Substitutions in a minibinder against an Arcobacter nucleotidyl transferase domain protein

The target was a polymerase nucleotidyl transferase domain-containing protein from an unclassified Arcobacter.

Target sequence: MEKELLNKIKIEKQKLLEDGFKIIGVFGSYATNTQTKDSDIDLLYDIEPTFVKKYAGFEAFSRLSEIKESLQKSLNLKVDISTIDNNSTTFKKYALKDVVYV

Starting binder: MSFAEKLRERLEKLKNDPEFRELVEEFEEAVREFDRIYGEDDSPLMRRYREDLKALLDFILEHARSDDPKLRELARQALRVFLQIQRVYIRMQ

In silico complex, binder last:
Amino acid sequence: MEKELLNKIKIEKQKLLEDGFKIIGVFGSYATNTQTKDSDIDLLYDIEPTFVKKYAGFEAFSRLSEIKESLQKSLNLKVDISTIDNNSTTFKKYALKDVVYV
Amino acid sequence: MSFAEKLRERLEKLKNDPEFRELVEEFEEAVREFDRIYGEDDSPLMRRYREDLKALLDFILEHARSDDPKLRELARQALRVFLQIQRVYIRMQ
Repeated sequence: MEKELLNKIKIEKQKLLEDGFKIIGVFGSYATNTQTKDSDIDLLYDIEPTFVKKYAGFEAFSRLSEIKESLQKSLNLKVDISTIDNNSTTFKKYALKDVVYV
Repeated sequence: MSFAEKLRERLEKLKNDPEFRELVEEFEEAVREFDRIYGEDDSPLMRRYREDLKALLDFILEHARSDDPKLRELARQALRVFLQIQRVYIRMQ
């Protein structure tokens, strides 16, 4: 994965941590360098107690949508965010296999 | 009847839907644990969260069987977000 893109993601990680939104890493095609120009960048995230204290229920849903849009603008890429808190065996096998941690 | 038991009854039919079954099962388990820990917490934050949980159930039941796949996906995304929030509250214990 390109150094400039990784540095931008690290900057966004620091900013969003103030809200309790923690970028864990990159997975999917960008992590394995198999992306095409139509590929989303897949970001793995977790939320911390700070986040749930600020955003109850549907406010959290709305805030996550805002964060996704903000990341798309900042990275100039189509972004998809996925929570690490997913017990699906398929998700664990796919997402956690080739994570580029940030 | 507890909130968790009422929620289980309302969502029972979605367990027959392969698009929702696993997610609903995870959600019910998390709601039971959340209710056990926070069921007597009467703070404004917990009251609002429980109100949003009720509204979520209405939203899910309205849209989970929609002919529009975008609405079905939105219902699943909302359920996953609430599951994530509940797991954070459980971890805070």

All structures and effects on binding described here were computed, and none was tested by experiment.

Step 1. We begin with E22→G + R48→Y in the binder. E22, in helix 2, only grazed target S88, while R48, in helix 3, formed a salt bridge with target E59. The variant ranked lower than the starting design, our first incumbent. G22 made no lasting contact, Y48 lay against target A56, and binder D52 lost its hold on target F58. Removing the charge pair may have hurt, but so may placing a flexible glycine in a helix.

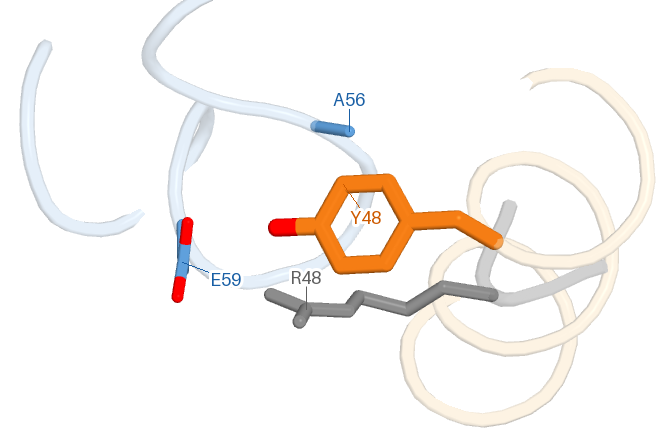
R48→Y beside target A56 and E59, with the old side chain in gray, the new one in orange and target residues in blue. Here and below, any dashes link polar atoms that lie close in one sampled model; the discussion ignores those that don't recur across predictions.

Step 2. Next came D52→F + Y89→I. Binder D52, in helix 3, touched target G57 and F58 and hydrogen-bonded to the F58 backbone. Y89, in helix 4, rested on target V52 and bonded to its backbone. This design was expected to be a much weaker binder. F52 reached target F61 and I89 still touched V52, but both hydrogen bonds vanished, as did binder R48's salt bridge. Added hydrophobic surface apparently could not replace those polar links.

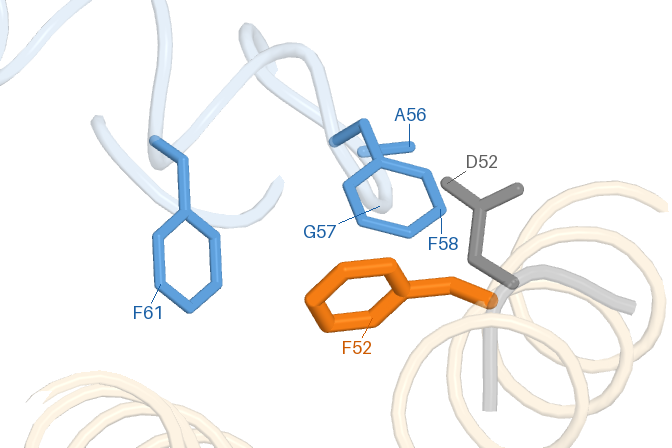
D52→F with target A56, G57, F58 and F61.

Step 3. R91→H changed a helix 4 arginine that paired with target D46 and hydrogen-bonded to the backbone of target I47. The substitution was predicted to be deleterious. H91 kept no stable contact with the target. Histidine is shorter than arginine and mostly uncharged, so it probably could neither reach the backbone nor complement the aspartate.

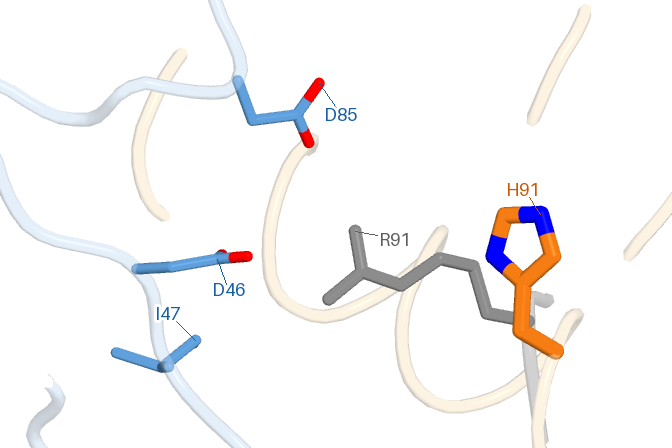
R91→H near target D46, I47 and D85.

Step 4. In D52→F + V88→H, the aspartate bonded to target F58 was replaced again, along with a helix 4 valine nestled among target I47, P49 and V52. The pair ranked far lower. No reliable binding arrangement emerged, so there were no new contacts to interpret. A polar ring seems a poor match for the valine's hydrophobic site, though either substitution could have been responsible.

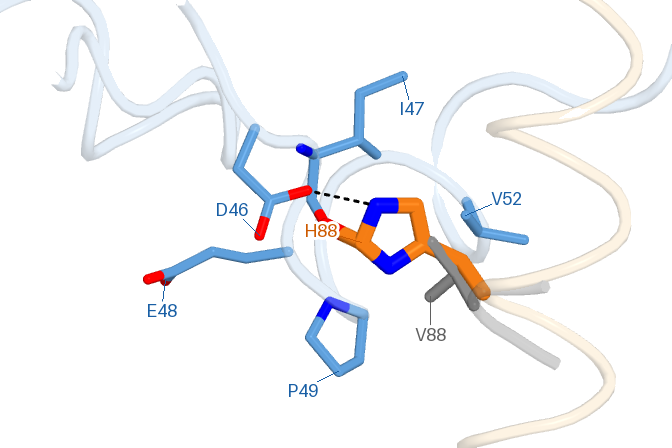
V88→H with target D46, I47, E48, P49 and V52.

Step 5. Q84→L + V88→L altered neighboring turns of helix 4. Binder Q84 lay on target Y45, I47 and T83, hydrogen-bonding to Y45 and T83, while V88 sat against target I47, P49 and V52. The design was predicted to bind more weakly. Both leucines retained the packing, with L84 extending to target D85 and L88 to target E48. However, the hydrogen bonds at 84 disappeared, along with those from binder D52 and Y89. Crowding or lost polar contacts could explain the decline.

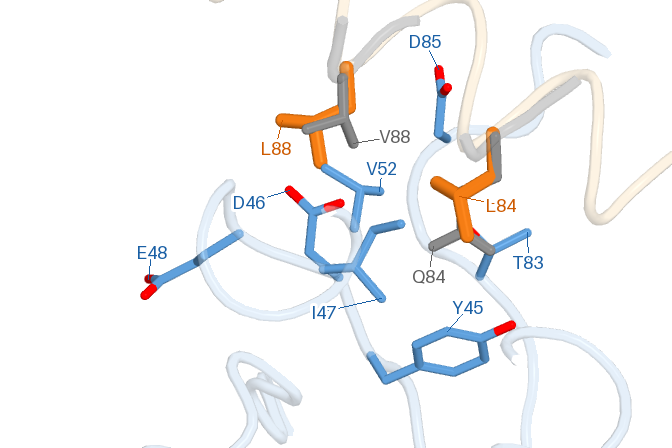
Q84→L + V88→L with target Y45, I47, E48, V52, T83 and D85.

Step 6. Q84→L was then made alone, again replacing the glutamine bonded to target Y45 and T83. It was predicted to be neutral, and the incumbent stayed. L84 covered target Y45, I47, T83 and D85, so packing seemingly compensated for the missing hydrogen bonds. This points to V88→L as the likely liability in step 5, perhaps because that site has little spare room.

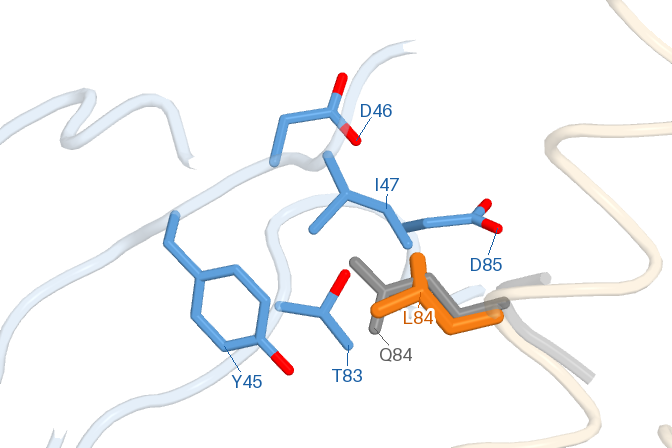
Q84→L with target Y45, D46, I47, T83 and D85.

Step 7. A55→M lengthened a helix 3 residue that had only brushed target F58. The predicted effect was negligible, and the substitution was not kept. M55 did settle against F58, as methionine often does with aromatic rings, but this extra contact appeared to add little.

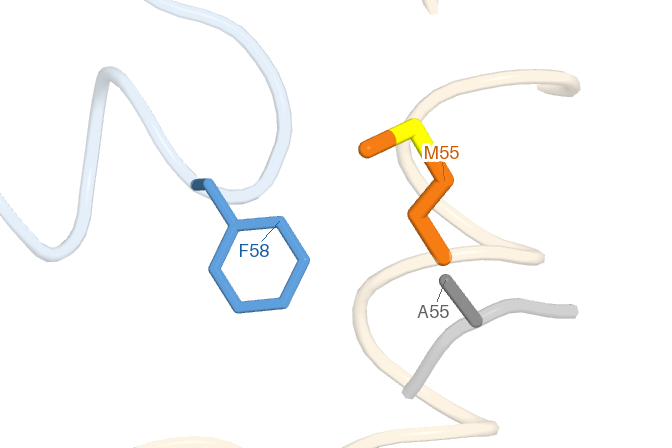
A55→M beside target F58.

Step 8. Q84→V + R91→N replaced the binder's hydrogen-bonding partner for target Y45 and T83 and its link to target D46 and I47. Together they were predicted to be harmful. V84 touched target I47, T83 and D85 but missed Y45, and N91 had no persistent partner. New contacts with target N86 and N87 did not make up the difference. Given step 3, losing the arginine was a plausible cause, although the valine may have contributed.

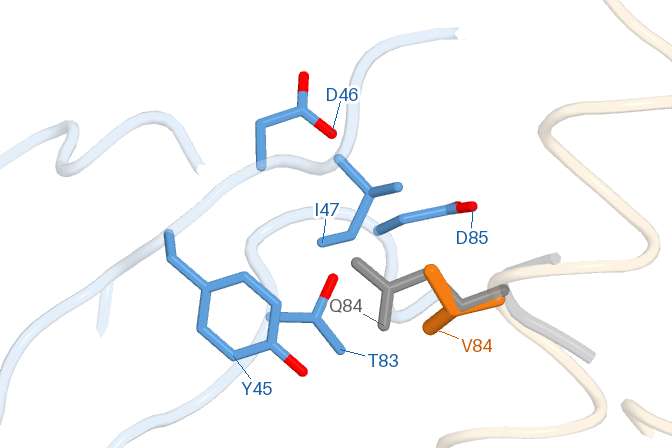
Q84→V with target Y45, D46, I47, T83 and D85.

Step 9. L53→S changed a helix 3 leucine that had no regular contact with the target. The variant was expected to be a stronger binder and became the incumbent. S53 itself merely skimmed target G57, but its neighbors shifted. Binder L45 met target K53, and binder R48 gained contact with target A56 and a hydrogen bond to the target K54 backbone. Binder D52 let go of target F58. The benefit was probably indirect, with the smaller side chain letting helix 3 settle differently.

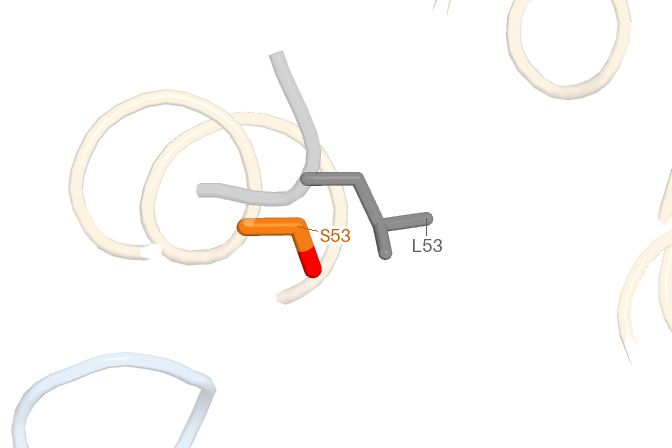
L53→S, with no target residue near enough to be drawn.

Step 10. On this new background came Q77→L + M92→G, both in helix 4. Q77 had marginal contact with target F61, and M92 covered target P49. The result ranked below the incumbent. L77 now leaned on F61, whereas G92 offered P49 nothing. Uncovering the proline or loosening the helix end may have outweighed the new contact, but the substitutions were not tested separately.

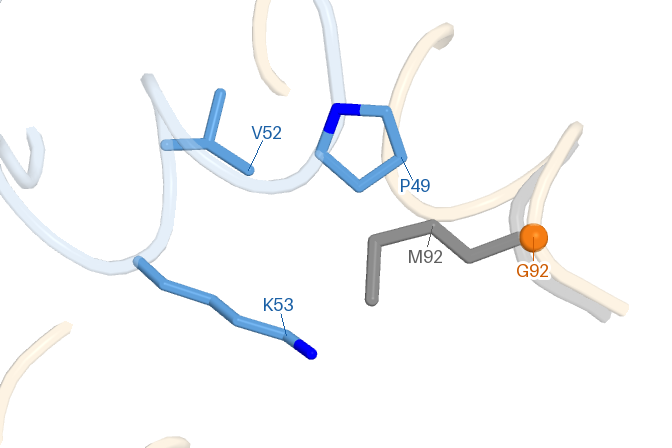
M92→G near target P49, V52 and K53.

Step 11. R87→Y + V88→F involved adjacent helix 4 residues. R87 formed a salt bridge with target D85, and V88 occupied the patch made by target I47, P49 and V52. Binding was predicted to be far weaker. Y87 still touched D85 and hydrogen-bonded to target N87, but the charge pair was gone. F88 spread onto target E48, while binder R80 and I85 lost contact with target T83 and V52, respectively. The bulky rings may have kept the helix from seating closely.

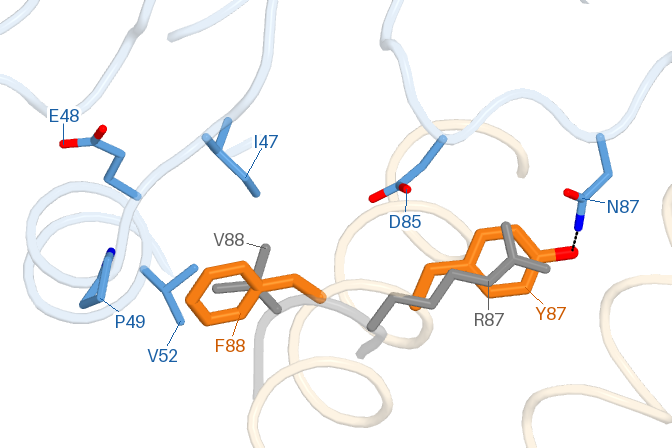
R87→Y + V88→F with target I47, E48, P49, V52, D85 and N87.

Step 12. Now consider D52→Q + Q77→E. In the incumbent, binder D52 touched target A56 and sat near the like-charged target E59, while Q77 was at the fringe of target F61. This design was predicted to bind more tightly, and both substitutions were carried forward. Q52 lay along target A56, G57 and E59, hydrogen-bonding to the E59 backbone and, through its own backbone, to that of target F58. E77 remained peripheral. A neutral amide plausibly relieved the repulsion while still suiting the exposed backbone, though its contribution was not isolated.

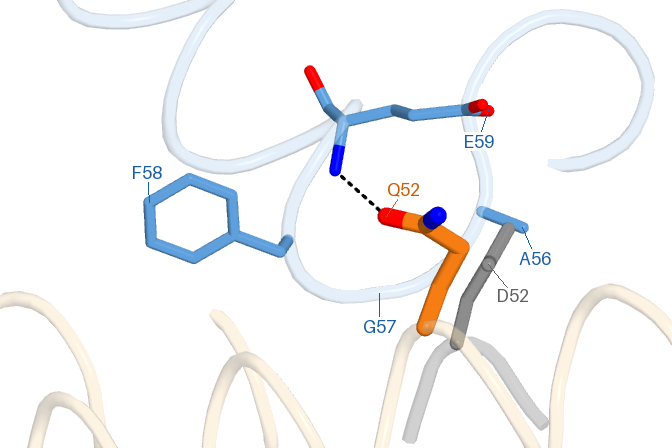
D52→Q with target A56, G57, F58 and E59.

Step 13. S53→N + Q84→E replaced the serine bordering target G57 and the glutamine bonded to target Y45 and T83. The combination was predicted to be deleterious. Both new residues reproduced the old contacts, although binder V88 slipped off target P49 and binder E26 lost a hydrogen bond to target N87. The direct contacts did not explain the result. One possibility is that E84 brought negative charge too near target D46 and D85.

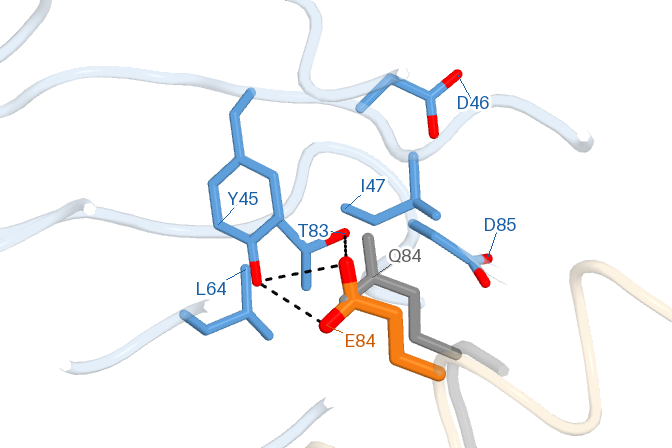
Q84→E with target Y45, D46, I47, T83 and D85.

Step 14. F59→Y added a hydroxyl to a helix 3 ring that lay against target F58 and F61. It was predicted to be harmless but no improvement, so phenylalanine stayed. Y59 kept both aromatic partners, suggesting that the ring mattered more here than its substituent.

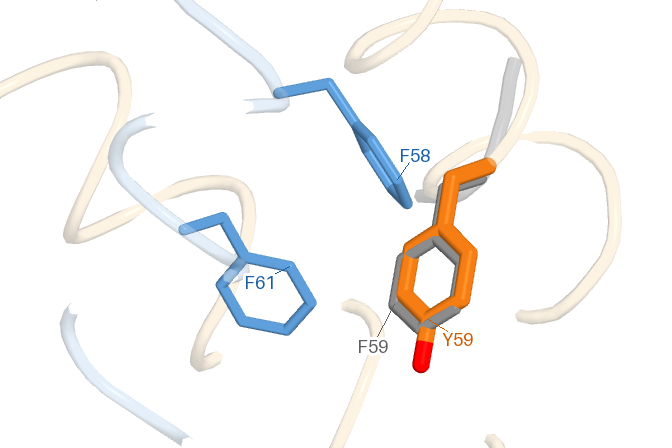
F59→Y beside target F58 and F61.

Step 15. E26→D + R80→F spanned helices 2 and 4. E26 touched and hydrogen-bonded to target N87, while R80 rested on target T83 and bonded to target N86. The variant ranked about level with the incumbent and was set aside. D26 preserved its hydrogen bond, and F80 kept only the T83 contact. Binder R87's salt bridge to target D85 also disappeared, so these polar contacts seemed individually dispensable in this setting.

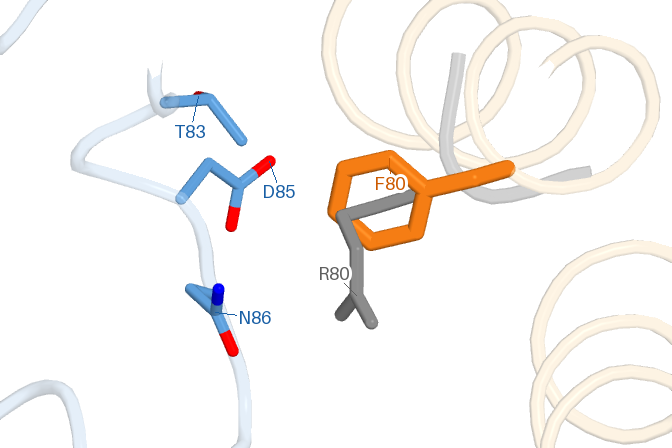
R80→F with target T83, D85 and N86.

Step 16. Q52→F, on its own, replaced the glutamine running along target A56, G57 and E59 and bonded to the backbone of target F58 and E59. It was predicted to be severely harmful. F52 lay against target G57, F58 and F61 without either hydrogen bond, and binder L45, L56 and F59 each lost contact with a target partner. The rigid ring probably displaced helix 3, which would also help explain steps 2 and 4.

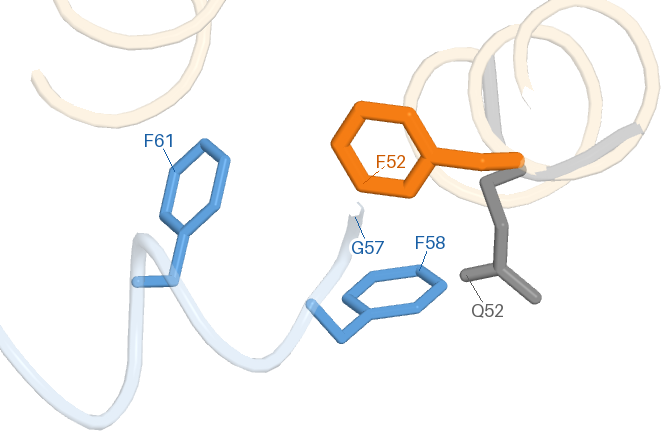
Q52→F with target G57, F58 and F61, the old binder superimposed on the new pose.

Step 17. R48→A + Q84→A trimmed two well-connected binder residues. R48 engaged target K54, A56 and E59, and Q84 engaged target Y45, I47 and T83. Predicted binding was essentially unchanged, and the incumbent remained. A48 hardly reached A56, and A84 touched only target D85. The contacts did not account for this tolerance, although alanine's preference for helices may have offset some loss. It also cautions against blaming step 1 on the salt bridge alone.

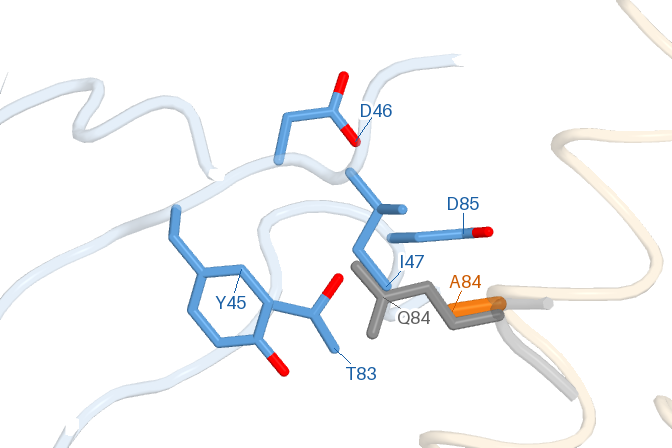
Q84→A with target Y45, D46, I47, T83 and D85.

Step 18. L45→D + L56→A removed two helix 3 leucines. L45 leaned on target K53, and L56 lay across target G57, F58 and F61. This was expected to be a weaker binder. D45 formed no stable interaction with the lysine. A56 still touched both aromatic rings but missed G57, and binder L74 and I85 lost nearby packing. A thinner hydrophobic cluster is a plausible cause, as is aspartate's poor fit to helices.

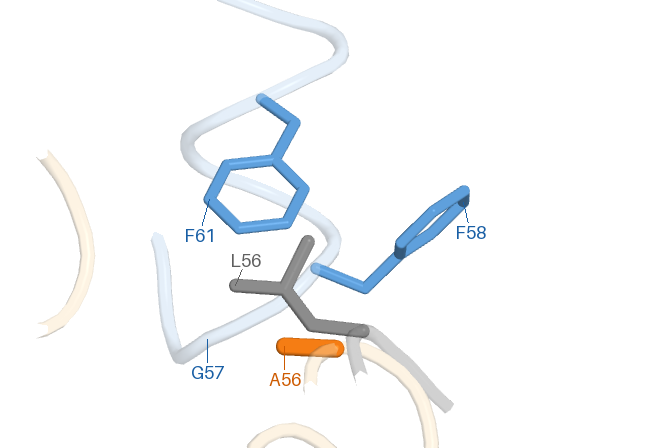
L56→A with target G57, F58 and F61.

Step 19. L45→E + Q84→L replaced the leucine against target K53 and the glutamine bonded to target Y45 and T83. The pair ranked higher and became the incumbent. L84 again covered target Y45, I47, T83 and D85. E45 only grazed K53, with no salt bridge, and binder Q52 lost its bond to the target E59 backbone. Glutamate might offer a loose attraction to the lysine-rich stretch nearby. Yet Q84→L had been neutral only on an earlier background, so neither substitution can be given the credit.

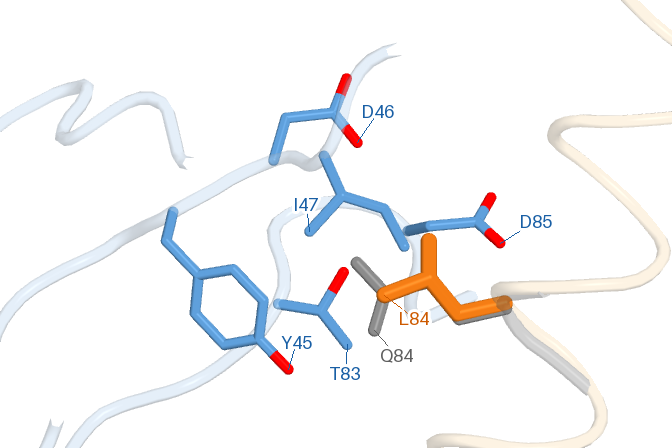
Q84→L with target Y45, D46, I47, T83 and D85.

That last incumbent was the best design overall. It carried L45→E + D52→Q + L53→S + Q77→E + Q84→L, had a confidently modeled interface, and was predicted to bind far more tightly than the start.

Final binder: MSFAEKLRERLEKLKNDPEFRELVEEFEEAVREFDRIYGEDDSPEMRRYREQSKALLDFILEHARSDDPKLRELAREALRVFLLIQRVYIRMQ

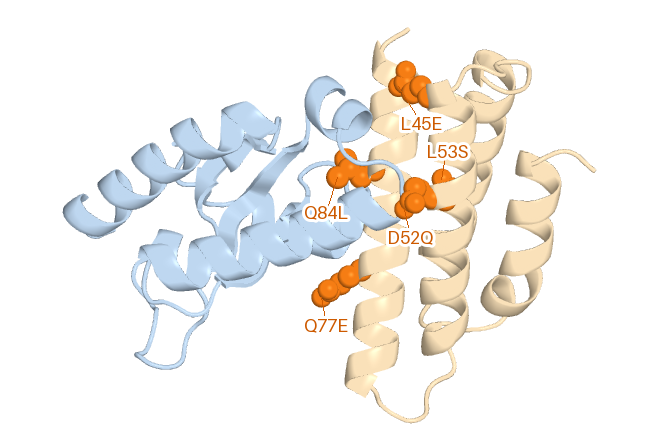
The final complex, with the target in pale blue, the binder in pale orange and the side chains that differ from the start as orange spheres.

So what did this target want? The predictions favored a hydrophobic center supplied by helices 3 and 4. Binder L56, F59, L74, A78 and V81 gathered around target F58, F61 and L64, while I85, V88, Y89 and M92 covered the surface around target I47, P49, V52 and A60. Position 59 accepted either aromatic ring tested. Position 88 appeared to need a compact hydrophobic residue, since every design with a larger one ranked lower, though always alongside another substitution.

Around that center, the predictions favored arginine at binder 91, facing target D46 and I47, a neutral, flexible glutamine at 52 along the target's A56–E59 stretch, and serine over leucine at 53. Position 84 tolerated glutamine, leucine or alanine, and binder 48, 55 and 80 also seemed forgiving. The clearest things to avoid were phenylalanine at 52 and histidine at 91. Paired substitutions also cast doubt on an acid at 84, on shrinking 56 or 92, and on giving up the hydroxyl of Y89.